# Mutating a minibinder against a DksA/TraR zinc finger protein

Our target was a zinc finger DksA/TraR C4-type domain-containing protein from Verrucomicrobiota.

Target sequence: MDASQIKALKEKVQAMLKELEAELHASAGDEAVVTLDTSIGRLSRMDAMQQQQMALELKRRKEQYRLRLENALKRIDQGTYGRCGRCKGLITAERLEIQPDAVLCVRCAAPKYR

Starting binder: SPARRRRIRELRRRLRRLKRFIRELKRELREVKRNGGSKAEYQRVKNALRIAELQFMAARDELIGIL

Here is the predicted structure of the unmutated complex.
């Protein structure tokens, strides 16, 4: 990737981090809403527990994604962005546009299927 | 392959639609809060937003898996 493409991706990642941090701040405490000792009916309590589980899962995914995006910015600053961490080959611009936090090329990231 | 490229285009379109929908839900959530809407109305919009965000992440995961 050329310097112009890297600059554009850096700006995109910075914007994504700003938005992600705002989302995490706005949802703070959502996962702590439900207790099992509430006086509401059993069905309403089950719905609230499902909502709590969704909030917890979403928070975990967003926190993990934030850390991966921060790592991407670090790799941009270090000059290693766009290099596969395993084979050292280039990660395609198409892949980085969709997954700016990618550290492996598609071949090295592939699990057990060919 | 043509099938893989077609699926990539479909997933990119879905991600754009979900991103737009999420943006609209966030705006609606702010408007419900600003206009003093009921707690039930706020919670319904909040839940729709959570579902849409999880759908976005699932679609993104699928796209990453075929790139």
């Amino acid at each position: 990737m050329d310097a112009s493409q890297i600059k554009a991706l850096k700006e995109k990642v910075q914007a994504m981090l700003k938005e992600l941090e705002a989302e995490l701040h706005a949802s703070a405490g959502d996962e702590a809403v439900v207790t099992l000792d509430t006086s509401i009916g059993r069905l309403s309590r089950m719905d609230a527990m499902q909502q709590q589980q969704m909030a917890l899962e979403l928070k975990r995914r967003k926190e993990q994604y934030r850390l991966r995006l921060e790592n991407a910015l670090k790799r941009i600053d270090q000059g290693t962005y766009g290099r596969c961490g395993r084979c050292k080959g280039l990660i395609t611009a198409e892949r980085l546009e969709i997954q700016p936090d990618a550290v492996l090329c598609v071949r090295c990231a592939a699990p057990k299927y060919r | 392959s043509p099938a893989r490229r077609r699926r990539i285009r479909e997933l990119r379109r879905r991600l754009r639609r979900l991103k737009r929908f999420i943006r609209e839900l966030k705006r609606e959530l702010r408007e419900v809060k600003r206009n003093g809407g009921s707690k039930a109305e706020y919670q319904r919009v909040k839940n729709a937003l959570r579902i849409a965000e999880l759908q976005f992440m699932a679609a993104r995961d699928e796209l990453i898996g075929i790139l």

Every structure and binding effect here was predicted by computation, and none was measured.

## Arginine in place of Leu63

With arginine in place of the binder's Leu63, predicted binding remained comparable to that of the starting design. The leucine, on the second helix, had rested against the target's Ile98. Arginine found no lasting partner, and the binder settled into a different pose, so the tie told us little about the original contact. Leucine stayed.

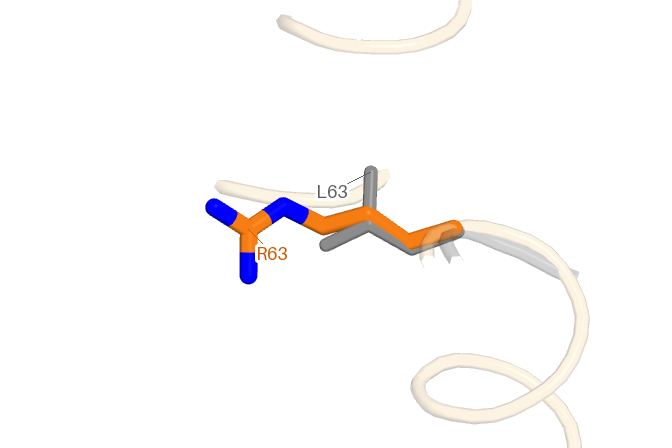
Arginine (orange) in place of Leu63 (gray), with the old binder laid onto the new pose and no target residue, elsewhere blue, near enough to draw. Throughout, dashed lines are the polar contacts of just the one model drawn; the description keeps to bonds found in a majority of the models.

## Leucine in place of Glu53

For leucine in place of Glu53, on the binder's second helix, predicted binding was far lower. The glutamate had sat near the target's negatively charged Glu23, but it had also packed against Leu58 and formed a salt bridge with Lys62. The mutant could not be placed reliably on the target, suggesting that the bridge outweighed any repulsion.

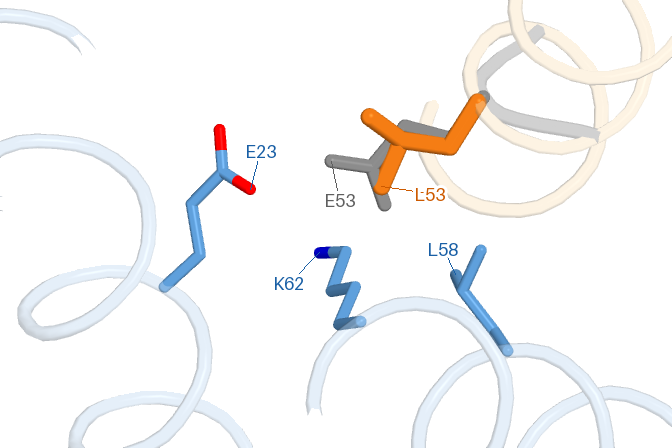
Leucine in place of Glu53, laid onto the earlier pose, with target Glu23, Leu58 and Lys62.

## Valine in place of Met57

With valine in place of Met57, a turn further along, modelled binding seemed much weaker than for the best design so far. Methionine had lain across the target's Leu58, Arg61 and Lys62, and without it no convincing complex emerged. Valine, short and branched near the backbone, probably lacked the reach and suited the helix less well.

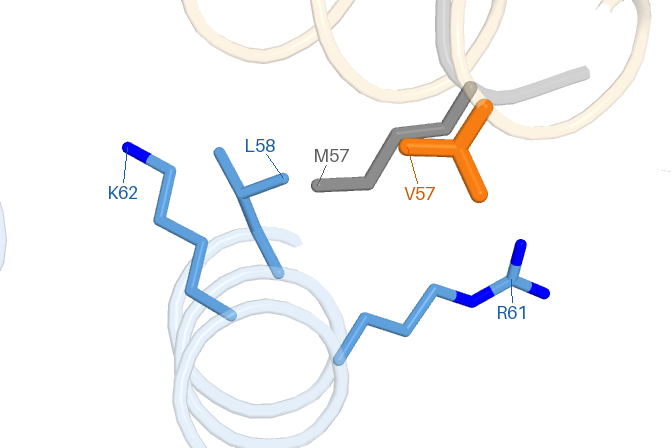
Valine in place of Met57, with target Leu58, Arg61 and Lys62.

## Glutamine in place of Ile64

Next the binder received glutamine in place of Ile64, and its predicted affinity fell steeply. Isoleucine, near the end of the second helix, had leaned on the target's Gln99, whereas the mutant's placement was uncertain. Perhaps a long polar side chain was hard to accommodate there.

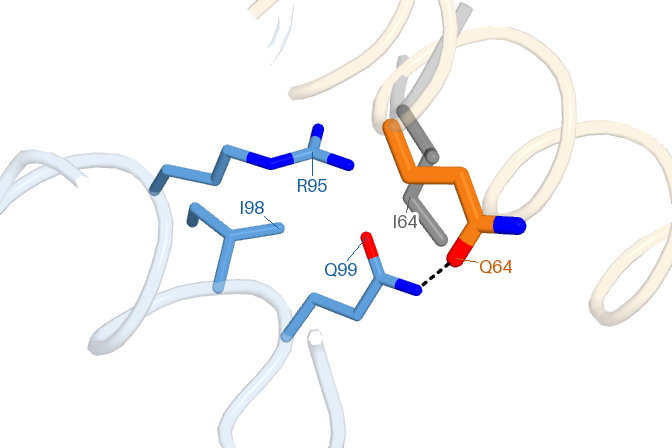
Glutamine in place of Ile64, with target Arg95, Ile98 and Gln99.

## Lysine in place of Leu63

Basically, lysine in place of Leu63 pushed predicted binding far downward. No dependable pose remained, and it was tempting to blame the loss of leucine's hydrophobic contact with the target's Ile98. But remember that arginine, also positive, had lost that contact and tied in another pose. The contacts did not explain why the two differed.

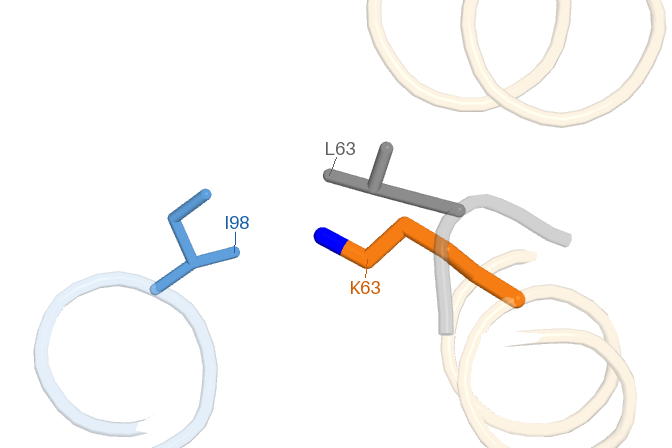
Lysine in place of Leu63, with target Ile98.

## Threonine in place of Arg50

With threonine in place of Arg50, predicted binding improved greatly over the starting design, until then the best so far. From the middle of the second helix, arginine had formed a salt bridge with the target's Asp30 and touched Ala55. Threonine nestled against the target's Met54 and Leu58 instead. Meanwhile, the binder's Lys26 stopped packing against target Glu23, and its Gln43 lost a hydrogen bond to target Gln51.

How could that trade pay off? Plausibly, a compact side chain with a methyl group fitted this hydrophobic patch better than a long, flexible, charged one. The mutation was carried forward.

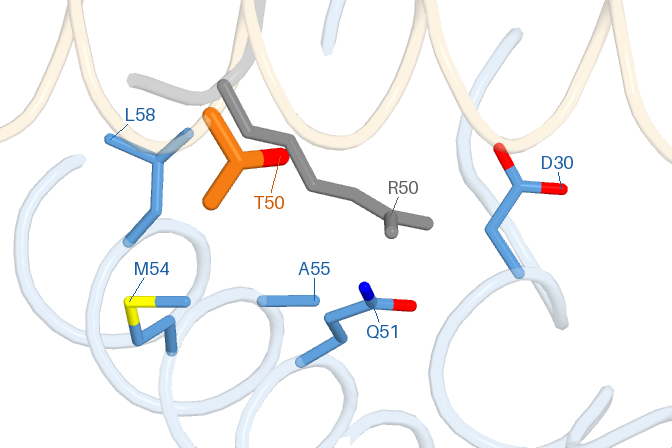
Threonine in place of Arg50, with target Asp30, Gln51, Met54, Ala55 and Leu58.

## Leucine in place of Ile66

For leucine in place of Ile66, computed binding was steady relative to the Thr50 design. Isoleucine, at the end of the second helix, had made no consistent contact, and leucine only grazed the target's Val106. The mutation was not kept.

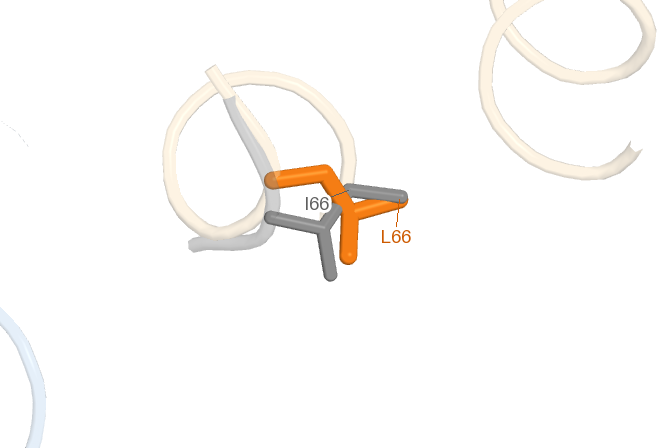
Leucine in place of Ile66, with no target residue near enough to draw.

## Alanine in place of Ile64

With alanine in place of Ile64, modelled binding seemed stronger than for the best design so far. Both residues made a backbone hydrogen bond to the target's Arg95 and sat against its Gln99. The contacts changed elsewhere: binder Tyr42 gained a hydrogen bond to target Asp30, binder Leu67 reached target Arg95, and binder Asp61 lost its salt bridge to target Arg61.

Taken with the glutamine mutant, this suggested that a small, helix-friendly residue let this end of the binder seat better. Ala64 was carried forward with Thr50.

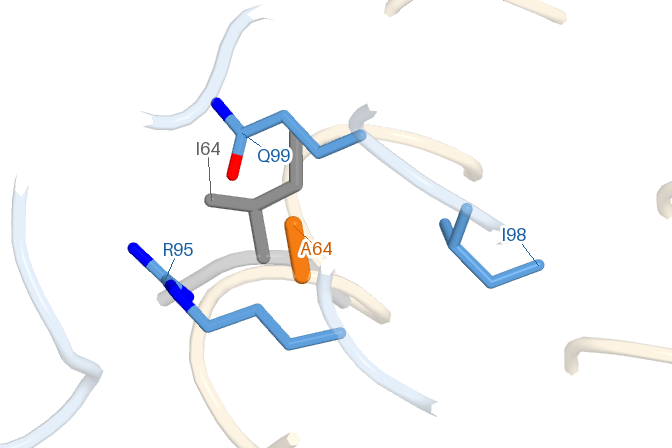
Alanine in place of Ile64, with target Arg95, Ile98 and Gln99.

## Valine in place of Leu67

The binder then took valine in place of Leu67, its last residue, and its expected affinity held steady. Valine touched the same target residues, Glu94, Arg95 and Ile98, so a smaller hydrophobic group apparently sufficed. The best design so far kept its leucine.

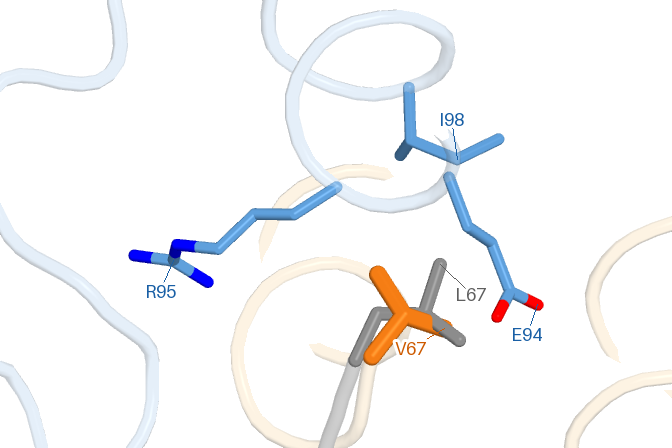
Valine in place of Leu67, with target Glu94, Arg95 and Ile98.

## Arginine in place of Leu67

Arginine in place of that same Leu67 pushed predicted binding sharply downward. It still touched the target's Glu94 and Ile98, even adding a salt bridge to Glu94, but no longer met Arg95. Farther away, binder Tyr42 let go of target Asp30, and binder Met57 of target Leu58. Since valine had been tolerated, the likely lesson was that a new charge pair could not replace nonpolar packing here.

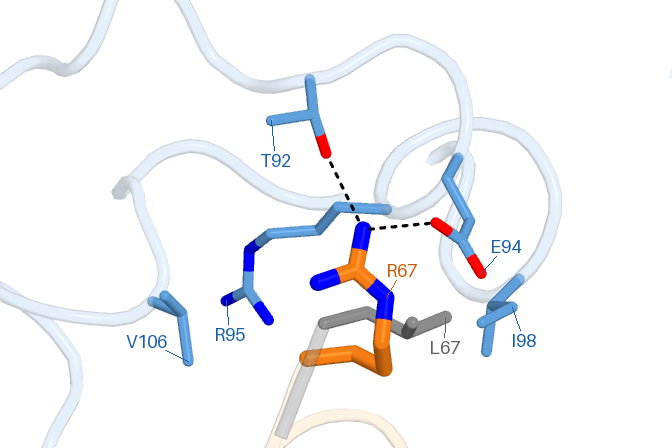
Arginine in place of Leu67, with target Thr92, Glu94, Arg95, Ile98 and Val106.

## Glutamate in place of Gly65

With glutamate in place of Gly65, late in the second helix, computed binding remained comparable. Glycine had brushed the target's Arg95 and Val106, and glutamate brushed only Val106. The binder's Leu67 also came away from target Arg95, at no evident net cost. Glycine stayed.

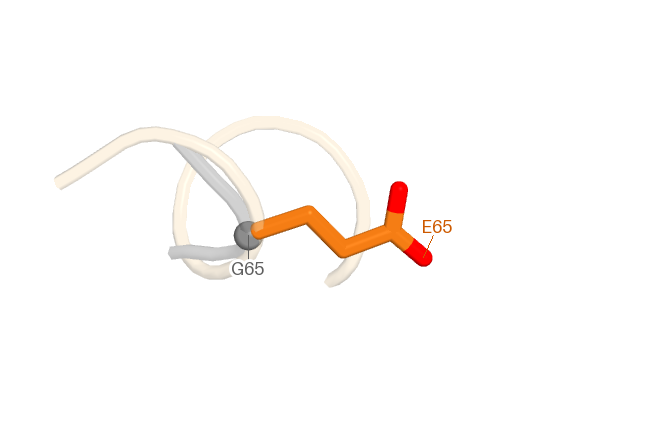
Glutamate in place of Gly65, with no target residue near enough to draw.

## Arginine in place of Lys26

For arginine in place of Lys26, over on the first helix, predicted binding was steady. Both side chains formed salt bridges with the target's Glu19 and Glu23, though arginine also approached its positive Lys62. Either positive residue seemed to serve, and lysine was retained.

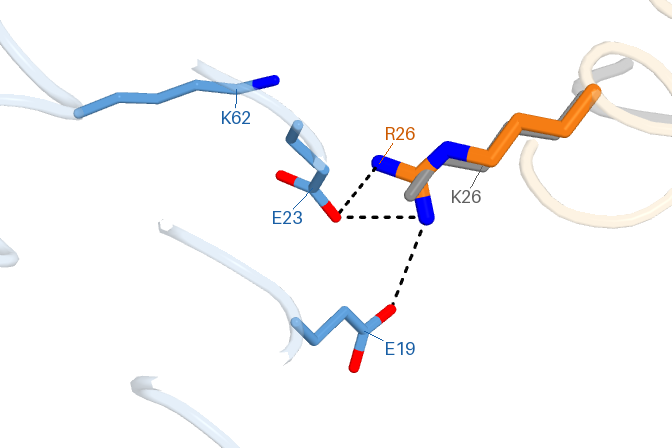
Arginine in place of Lys26, with target Glu19, Glu23 and Lys62.

## Leucine in place of Ile66, alongside Ala64

Leucine in place of Ile66 came up again, now with Ala64 present, and modelled binding seemed level with the best design so far. This time both side chains skimmed the target's Val106, while the mutant lost the hydrogen bond from its Tyr42 to target Asp30. Again the mutation was left behind.

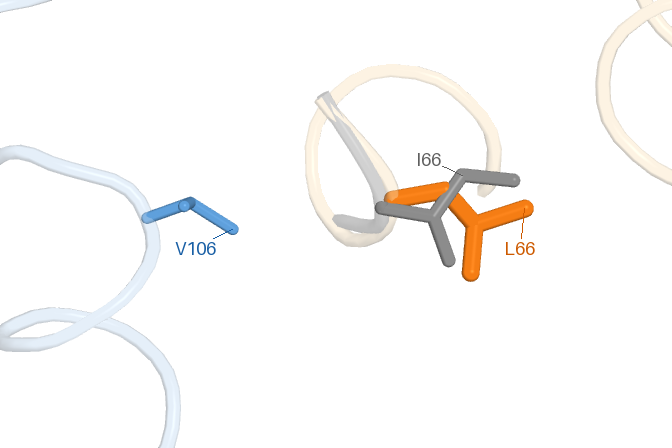
Leucine in place of Ile66, with target Val106.

## Histidine in place of Asn47

When the second helix received histidine in place of Asn47, predicted affinity held steady. Histidine kept asparagine's packing against the target's Gln51, gave up its hydrogen bond, and reached target Met54. Binder Gln43 took over hydrogen bonding to Gln51, and binder Leu54 met target Arg61. Against that, binder Tyr42 lost target Asp30, and binder Ile51 lost target Met54. The changes may simply have cancelled, and asparagine stayed.

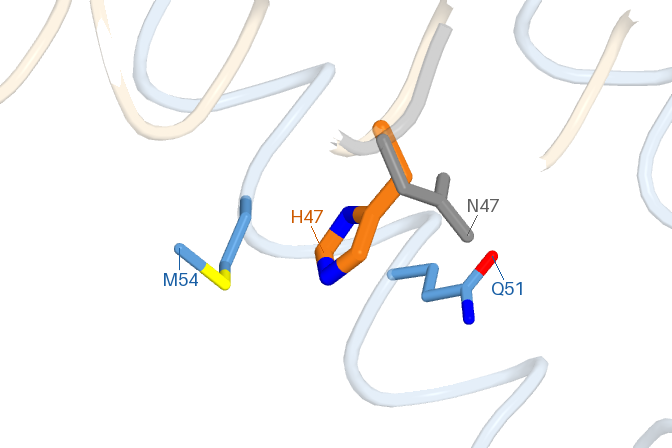
Histidine in place of Asn47, with target Gln51 and Met54.

## Methionine in place of Gln43

Basically, methionine in place of Gln43 moved predicted binding nowhere. Early in the second helix, glutamine's faint contact with the target's Gln51 gave way to a faint one with its Val34, presumably too marginal to matter. The mutant was set aside.

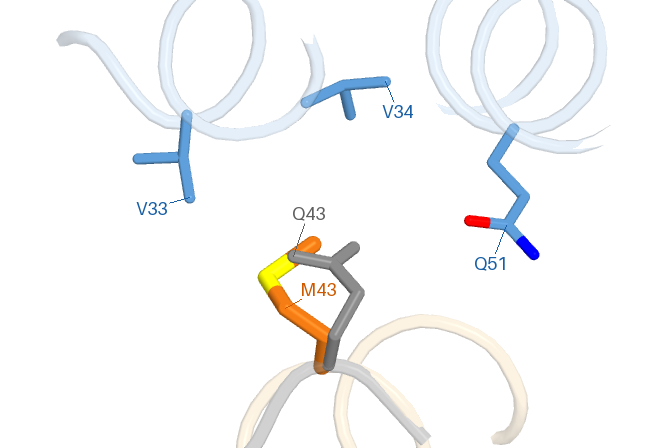
Methionine in place of Gln43, with target Val33, Val34 and Gln51.

## Histidine in place of Tyr42

With histidine in place of the neighbouring Tyr42, expected binding remained comparable. Tyrosine's hydrogen bond to the target's Asp30 disappeared, and histidine made no stable contact. That bond therefore looked dispensable, although tyrosine was kept.

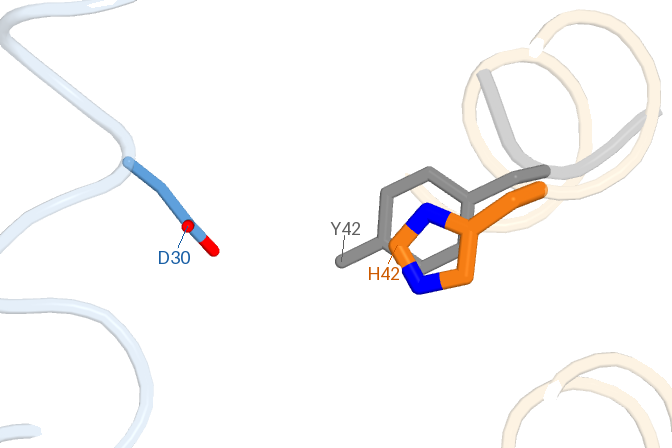
Histidine in place of Tyr42, with target Asp30.

## Lysine in place of Arg30

For lysine in place of Arg30, on the binder's first helix, computed binding was steady. Neither side chain consistently engaged the target, and the charge was unchanged, which probably explained the tie. Arginine stayed.

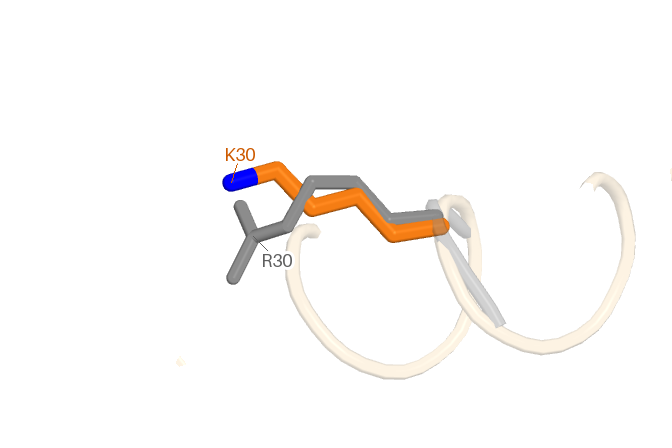
Lysine in place of Arg30, with no target residue near enough to draw.

## What the predictions favored

The best design overall carried threonine in place of Arg50 and alanine in place of Ile64. It was predicted to bind far better than the start, through a confidently modelled interface.

Its sequence was: SPARRRRIRELRRRLRRLKRFIRELKRELREVKRNGGSKAEYQRVKNALTIAELQFMAARDELAGIL

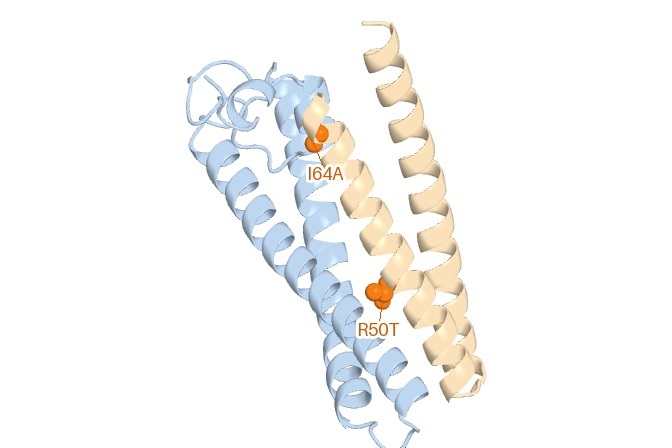
The final complex, with the target pale blue, the binder pale orange, and Thr50 and Ala64 as orange spheres.

So what did this target want? The predictions favored a helix covering its Met54 and Leu58 with the binder's Thr50, Ile51, Leu54 and Met57, with a compact side chain at 50 and a long hydrophobic one at 57. Against the target's stretch from Glu94 to Gln99, they favored small alanine at binder position 64 and leucine or valine at 67, with Leu63 resting on target Ile98.

Around this packing, binder Glu53 paired with target Lys62, and a positive residue at binder position 26 with target Glu19 and Glu23. Binder Arg12 and Arg60 engaged target Glu94 and Tyr65 respectively, but were never varied. Binder positions 30, 42, 43, 47, 65 and 66 tolerated the mutations tried, without predicted gain.

The predictions argued against leucine at 53, valine at 57, lysine at 63, glutamine at 64 and arginine at 67. And at both 50 and 67, they favored a smaller side chain packed against the target over an arginine, even one that made a salt bridge.